# Variants of a minibinder against a bacterial TfoX N-terminal domain-containing protein

Target sequence: MAMKNEFVEYLLELLEPFGGVRAKAMFGGFGIYRNDLMFALVAEDTLYLKVDEKTRLDFTAKGLPPFIYENKGKKFSMSYHQAPEEALEDPGEMRQWAEKAYGAALRAAQGKLGKKPKQK

Starting binder sequence: ESSFEQMVRVLKELAAQGDEIAQEILMFIEEMKGDPELQKIIKENANDLRGFFSEFFMYLIKKMLPSYDVDPDDIFELLIEVYNIARARQ

In silico complex, binder last:
């Protein structure tokens, strides 16, 4: 039997109007992509959205905690924050929050194009 | 082929295609080839691809991030890509 995640299936249905959304397995959950660009992730049936300095206040003002990657008791905070409840309950709200996350992902990808490797 | 070897093969392909994070990770691996902690992670996860990537990510955060000018999100997102390529080839 192929193992499927019911929460991820629900999210993909909710994100259908956003368009071009896919889930891929990762080593501790699922990465959520639009047009091959990762903008969200799912860990322990919780959705986290990519955040940058432009959108961070939208998340922190609502008390939405960062995703904390954990392995064998060691923790590291990632630049993804929990999605608000309204995004999980309403397709219109989901689209608005997904647009924030995808925007952050696009800006991050654009910034990489301008960087050069540093000598060590 | 071990988990580590599978990862390195994919990293080399991406680095050859111009992925700068893959290039830096490969440089770091060569630097750390004598590190007992890395060797333990490789040995203990030789046949556990998911476990290897999870432990290796934390290893990079701990050991690479202080010395390299890399964004931890970039490392994470690249390792997810590498993991999926390696997994698909099994």
């Amino acid at each position: 039997m192929a193992m499927k995640n019911e929460f991820v299936e629900y999210l993909l249905e909710l994100l259908e109007p956003f368009g071009g959304v896919r889930a891929k397995a990762m080593f501790g959950g699922f990465g959520i992509y639009r047009n091959d660009l990762m903008f969200a992730l799912v860990a322990e049936d919780t959705l986290y959205l990519k955040v940058d300095e432009k959108t961070r206040l939208d998340f922190t003002a609502k008390g939405l905690p960062p995703f904390i990657y954990e392995n064998k008791g060691k923790k590291f905070s990632m630049s993804y924050h929990q999605a608000p409840e309204e995004a999980l309950e309403d397709p219109g709200e989901m689209r608005q929050w997904a647009e924030k996350a995808y925007g952050a992902a696009l800006r991050a990808a654009q910034g990489k194009l301008g960087k050069k490797p540093k000598q060590k | 082929e071990s988990s580590f070897e599978q990862m390195v093969r994919v990293l080399k392909e991406l680095a050859a295609q111009g992925d700068e994070i893959a290039q830096e990770i490969l440089m770091f691996i060569e630097e750390m080839k004598g590190d007992p902690e890395l060797q333990k992670i490789i040995k203990e996860n030789a046949n556990d691809l998911r476990g290897f990537f999870s432990e290796f990510f934390m290893y990079l955060i701990k050991k690479m991030l202080p010395s390299y000018d890399v964004d931890p999100d970039d490392i994470f997102e690249l390792l997810i890509e590498v993991y999926n390529i390696a997994r698909a080839r099994q």

All structures and outcomes described here were predicted computationally, and none was tested by experiment.

## Binder helix 5 and the target surface around F27 and K50

The first trial introduced I80R into binder helix 5, a change predicted to loosen binding greatly relative to the starting design. I80 had rested against target M26, F27 and M38, whereas the arginine variant could not be placed reliably. A long, charged side chain was probably a poor match for this nonpolar patch, where it would shed water without gaining a counter-charge.

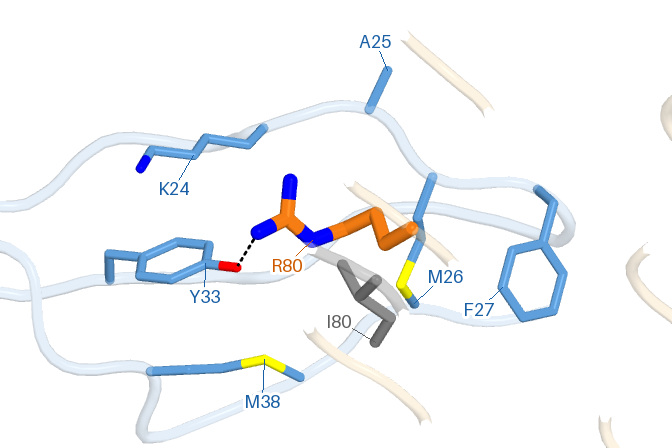
The I80R site, with the old side chain in gray, the new one in orange and target residues, including M26, F27 and M38, in blue. Throughout, dashed lines are the polar contacts of just the one model drawn; only those that persist from model to model count as bonds in the text.

The predicted effect of F76D, also in binder helix 5, was much weaker binding. Binder F76 had lain among target M26, F27, Y69 and M78, and no dependable bound arrangement emerged with aspartate. The change presumably removed a broad hydrophobic contact while putting a carboxylate in surroundings ill suited to charge.

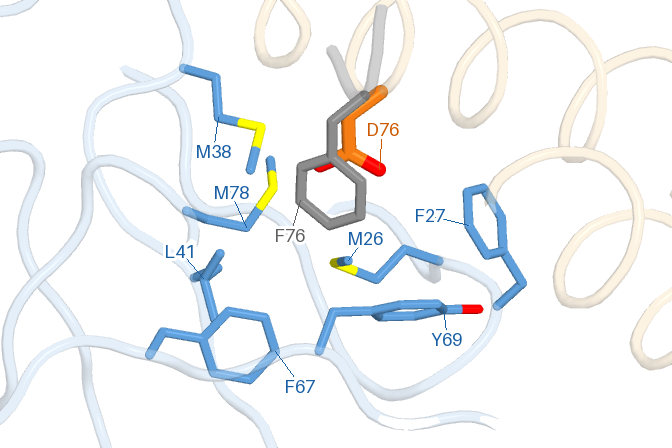
Binder change F76D, shown with target M26, F27, Y69 and M78.

Next to the parent sequence, still the starting design, the F76W variant was expected to bind worse. Tryptophan kept the partners of phenylalanine and also reached target L41 and F67, but packing was lost between binder L65 and target F76 and between binder D73 and target S79. The larger ring may have fitted only by displacing neighboring parts of the interface.

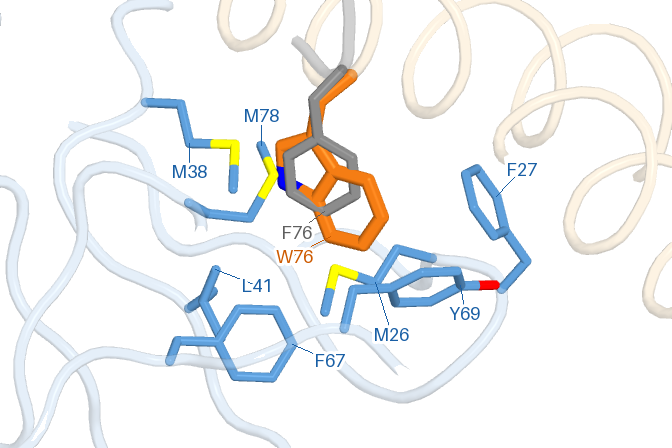
Binder change F76W among target M26, F27, L41, F67, Y69 and M78.

Engineered into the parent sequence, E77V left predicted binding about the same and was not retained. In helix 5, E77 had formed a salt bridge with target K50 and a hydrogen bond with target Y80; valine instead lay against target M38. Other packing appeared, including binder F76 against target M38, while binder D73 lost part of its hold on target S79. The new packing may have offset the lost polar interactions.

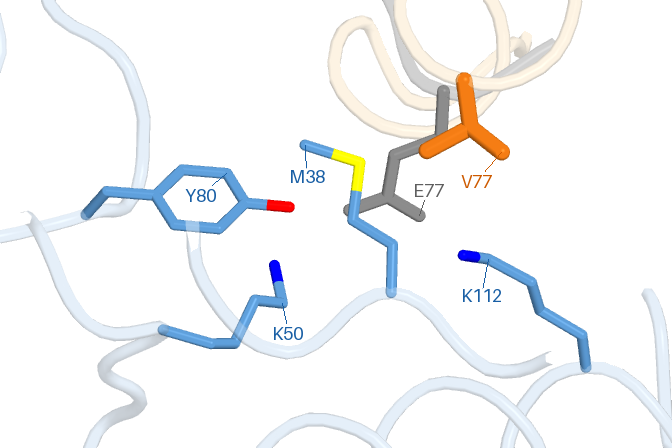
The E77V site with target M38, K50, Y80 and K112.

The expected effect of D73W, near the start of helix 5, was a large loss of affinity. Aspartate had paired with target K50 and hydrogen-bonded to both the backbone and side chain of target S79. Tryptophan exchanged these interactions for packing against target M78 and Y80, while binder E77 lost its hydrogen bond to target Y80 and binder L65 parted from target F76. This polar site appeared to suit a compact carboxylate far better than a bulky ring.

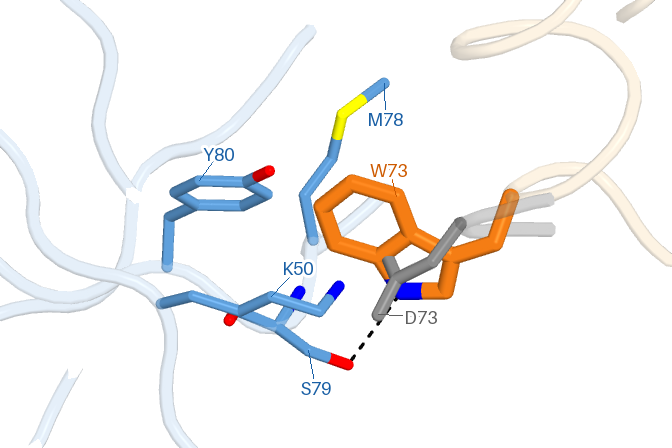
The D73W site with target K50, M78, S79 and Y80.

## Binder helix 4 and the target strands around Y69

Compared with the parent sequence, the M58W variant was predicted to bind less well. From helix 4, methionine had contacted target Y69, N71 and K74, and tryptophan extended this footprint to target E70, K75 and F76. Binder S54, however, lost its hydrogen bond to target N71. The wider footprint may have come at the cost of a poorer fit between the helix and the target strands.

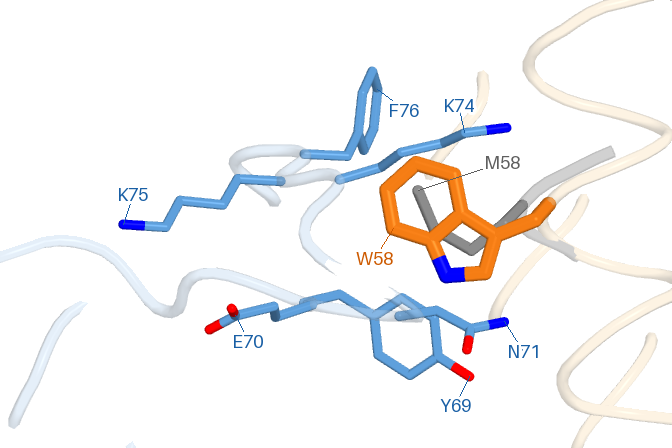
The M58W site beside target Y69, E70, N71, K74, K75 and F76.

Introduced into the parent sequence, F57Y loosened modelled binding. This helix 4 phenylalanine had spanned target F27, Y69 and M78, of which tyrosine retained only Y69. The backbone of binder S54 gained a hydrogen bond to target Y69, but binder L65 no longer met target F76. The added hydroxyl probably fitted poorly among nonpolar neighbors and shifted the ring away from them.

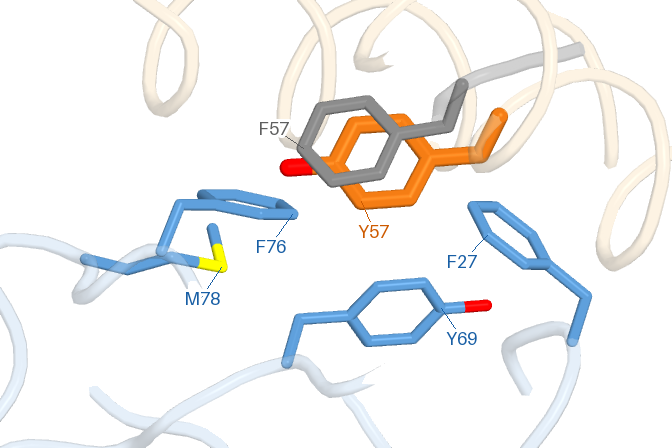
The F57Y site with target F27, Y69, F76 and M78.

The computed effect of S54W was much weaker binding. Serine, in helix 4, had hydrogen-bonded to target Y69 and N71, whereas tryptophan lay against target F27, G28 and Y69. Binder E55 also lost its packing and salt bridge with target K72, and binder M58 lost contact with target K74. These wider losses suggested that the large, rigid ring pushed the helix and the target strands apart.

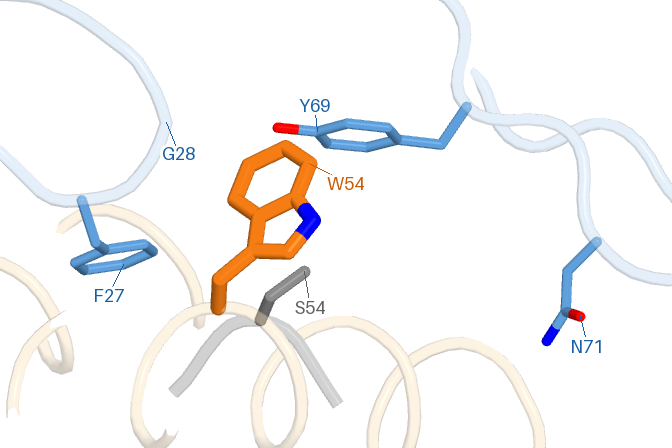
The S54W site with target F27, G28, Y69 and N71.

## The target's C-terminal tail, K74 and the hydrophobic patch

Next to the parent sequence, the E20Y variant was predicted to bind better, and it became the new parent. In helix 2, glutamate had only grazed target K115, K116 and P117, but tyrosine packed against them. Binder Q23 and E24 also came to rest on target P117, and E24 hydrogen-bonded to the backbone of target K118. Although this tail is positively charged, its proline ring and lysine methylene groups apparently offered more to an aromatic ring than its charges had offered to glutamate.

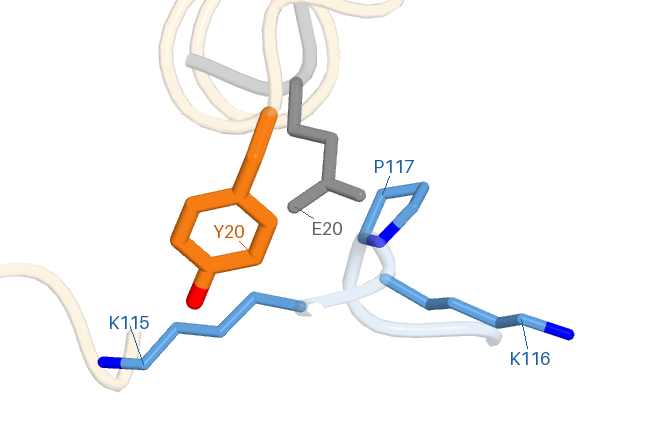
The E20Y site alongside target K115, K116 and P117.

Added to the parent sequence carrying E20Y, K62E tightened predicted binding and was carried forward. This helix 4 lysine had no stable target contact in the parent, and in the starting design it had sat near the like charge of target K74. Glutamate packed against K74 and formed a salt bridge with it. Binder E37 also paired with that lysine, although the salt bridge between binder D74 and target K112 disappeared. Turning local repulsion into attraction was the most plausible source of the gain.

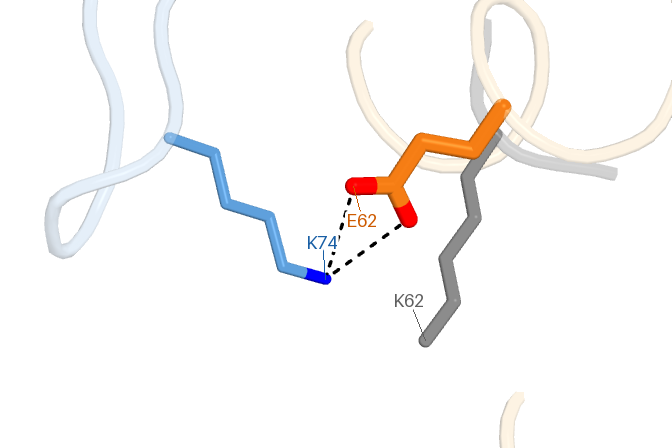
The K62E site opposite target K74.

The expected effect of F76Y in binder helix 5 was weaker binding. In this parent, phenylalanine contacted target M26, F27, L41, Y69 and M78; tyrosine traded L41 for target F67 and kept the rest. So small a shift did not clearly explain the result, although burying a hydroxyl without a hydrogen-bond partner may have been costly. Together with F76D and F76W, the trial pointed to a site that favored both the size and the nonpolar character of phenylalanine.

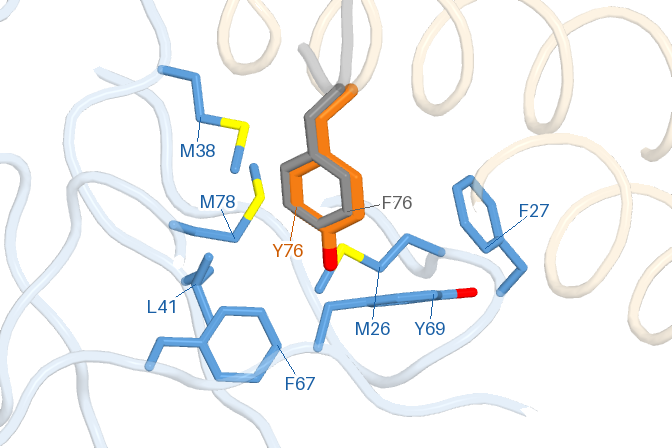
Binder change F76Y among target M26, F27, L41, F67, Y69 and M78.

Relative to the parent sequence, the E24S variant was computed to bind better, and the change was kept with E20Y and K62E. In helix 2, glutamate had lain against target P117 and K118 and hydrogen-bonded to the K118 backbone, whereas serine merely brushed P117. Binder M27 also lost contact with target K118. In exchange, binder Y20 reached target K112, binder E31 hydrogen-bonded to target Q119, and the backbones of binder S67 and target K120 formed a hydrogen bond. The benefit therefore seemed indirect, with the smaller side chain perhaps letting the tail settle along the binder.

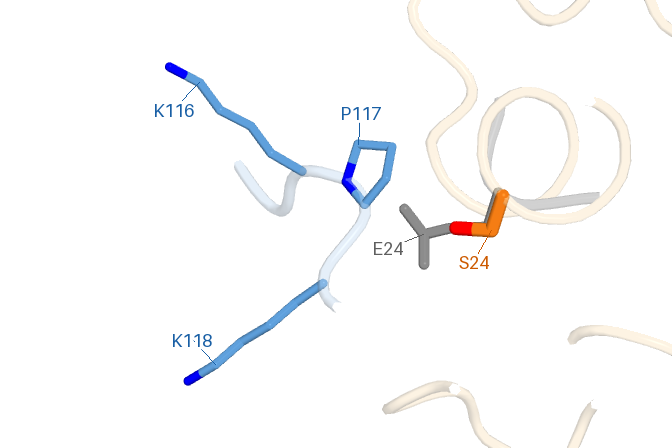
The E24S site near target K116, P117 and K118.

## Binder residues surrounding target F27

Engineered into this parent sequence, S54M roughly preserved predicted binding and was not adopted. Methionine gave up the side-chain hydrogen bonds to target Y69 and N71, kept the backbone hydrogen bond to Y69 and leaned on target F27. The serine hydroxyl thus appeared replaceable, and the earlier result with tryptophan more likely reflected rigid bulk that flexible methionine did not impose.

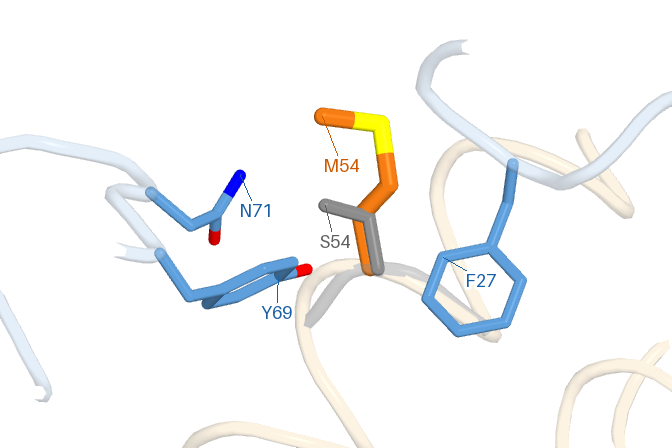
The S54M site with target F27, Y69 and N71.

With Y83W, binding was predicted to be neither appreciably stronger nor weaker, and tyrosine was retained. At this helix 5 position, both rings contacted target M26 and F27, and tryptophan also reached target A25. That addition may have been balanced by the loss of packing between binder F57 and target F27 and between binder F76 and target L41.

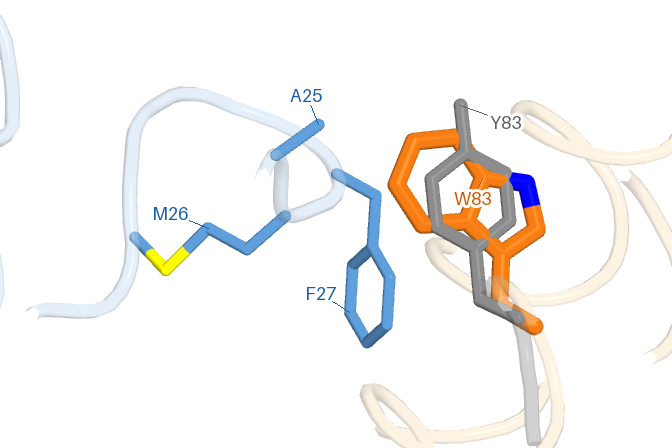
The Y83W site beside target A25, M26 and F27.

Next to the parent sequence, the F53Y variant was expected to bind about equally well, so the parent stayed unchanged. Either ring extended from helix 4 onto target F27, and no other contacts changed. In contrast to binder positions 57 and 76, this site seemed to have room for a hydroxyl, possibly because it could remain exposed to water.

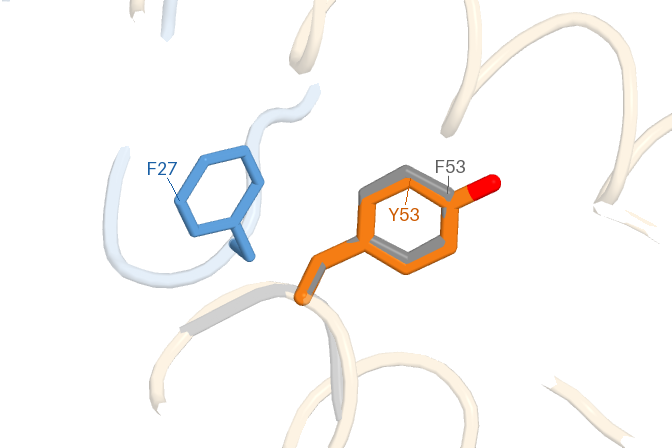
The F53Y site next to target F27.

Introduced into helix 5 of the parent sequence, L79V left modelled affinity essentially unchanged and was not carried forward. Valine still reached target F27, as leucine had, and binder S54 gained contact with the same ring. Binder D73 lost its salt bridge with target K50, and binder F76 parted from target Y69. The shorter aliphatic side chain appeared sufficient despite these rearrangements.

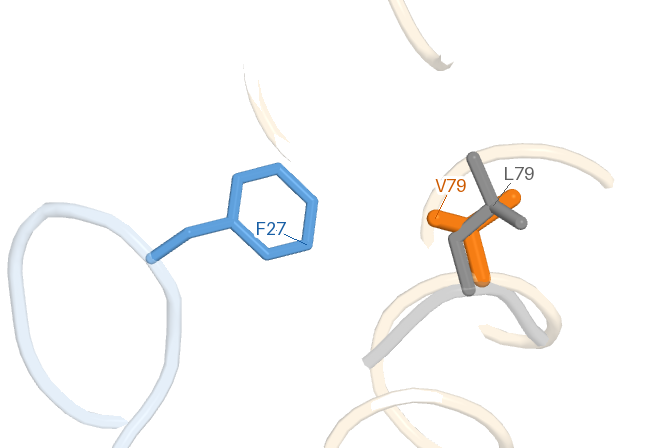
The L79V site next to target F27.

## The interface as a whole

The best design of the series combined E20Y, E24S and K62E and was predicted to bind far better than the starting design, with a confidently modelled interface.

Final binder sequence: ESSFEQMVRVLKELAAQGDYIAQSILMFIEEMKGDPELQKIIKENANDLRGFFSEFFMYLIEKMLPSYDVDPDDIFELLIEVYNIARARQ

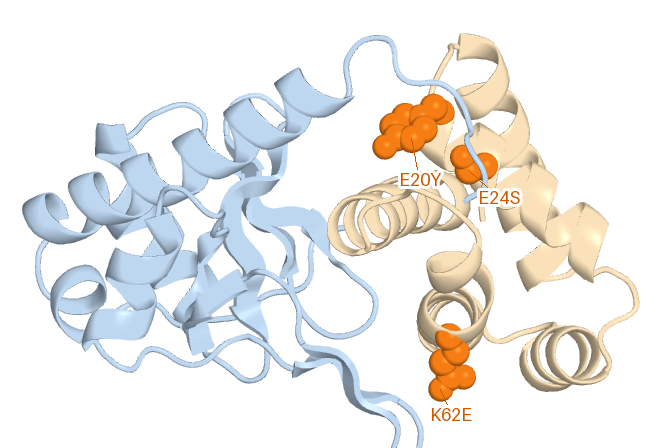
The final complex, with the target in pale blue, the binder in pale orange and the side chains changed by E20Y, E24S and K62E as orange spheres.

The predictions favored a hydrophobic center in which binder F57, F76 and I80 covered target M26, F27, M38, Y69 and M78. Phenylalanine was preferred at binder positions 57 and 76, and nonpolar isoleucine over arginine at 80. The surrounding binder positions were more tolerant, accepting either aromatic residue tried at 53 and 83, leucine or valine at 79, serine or methionine at 54, and glutamate or valine at 77.

Beyond this center, the favored binder had aspartate at 73 facing target K50 and S79, and an acidic side chain at 62 facing target K74. Along the target's tail, it had tyrosine at 20 and the small side chain of serine at 24. The predictions argued against charge in the hydrophobic center, ring hydroxyls at binder positions 57 and 76, and positive charge opposite target K74. They also disfavored tryptophan at binder positions 54, 58, 73 and 76, even where it touched more of the target.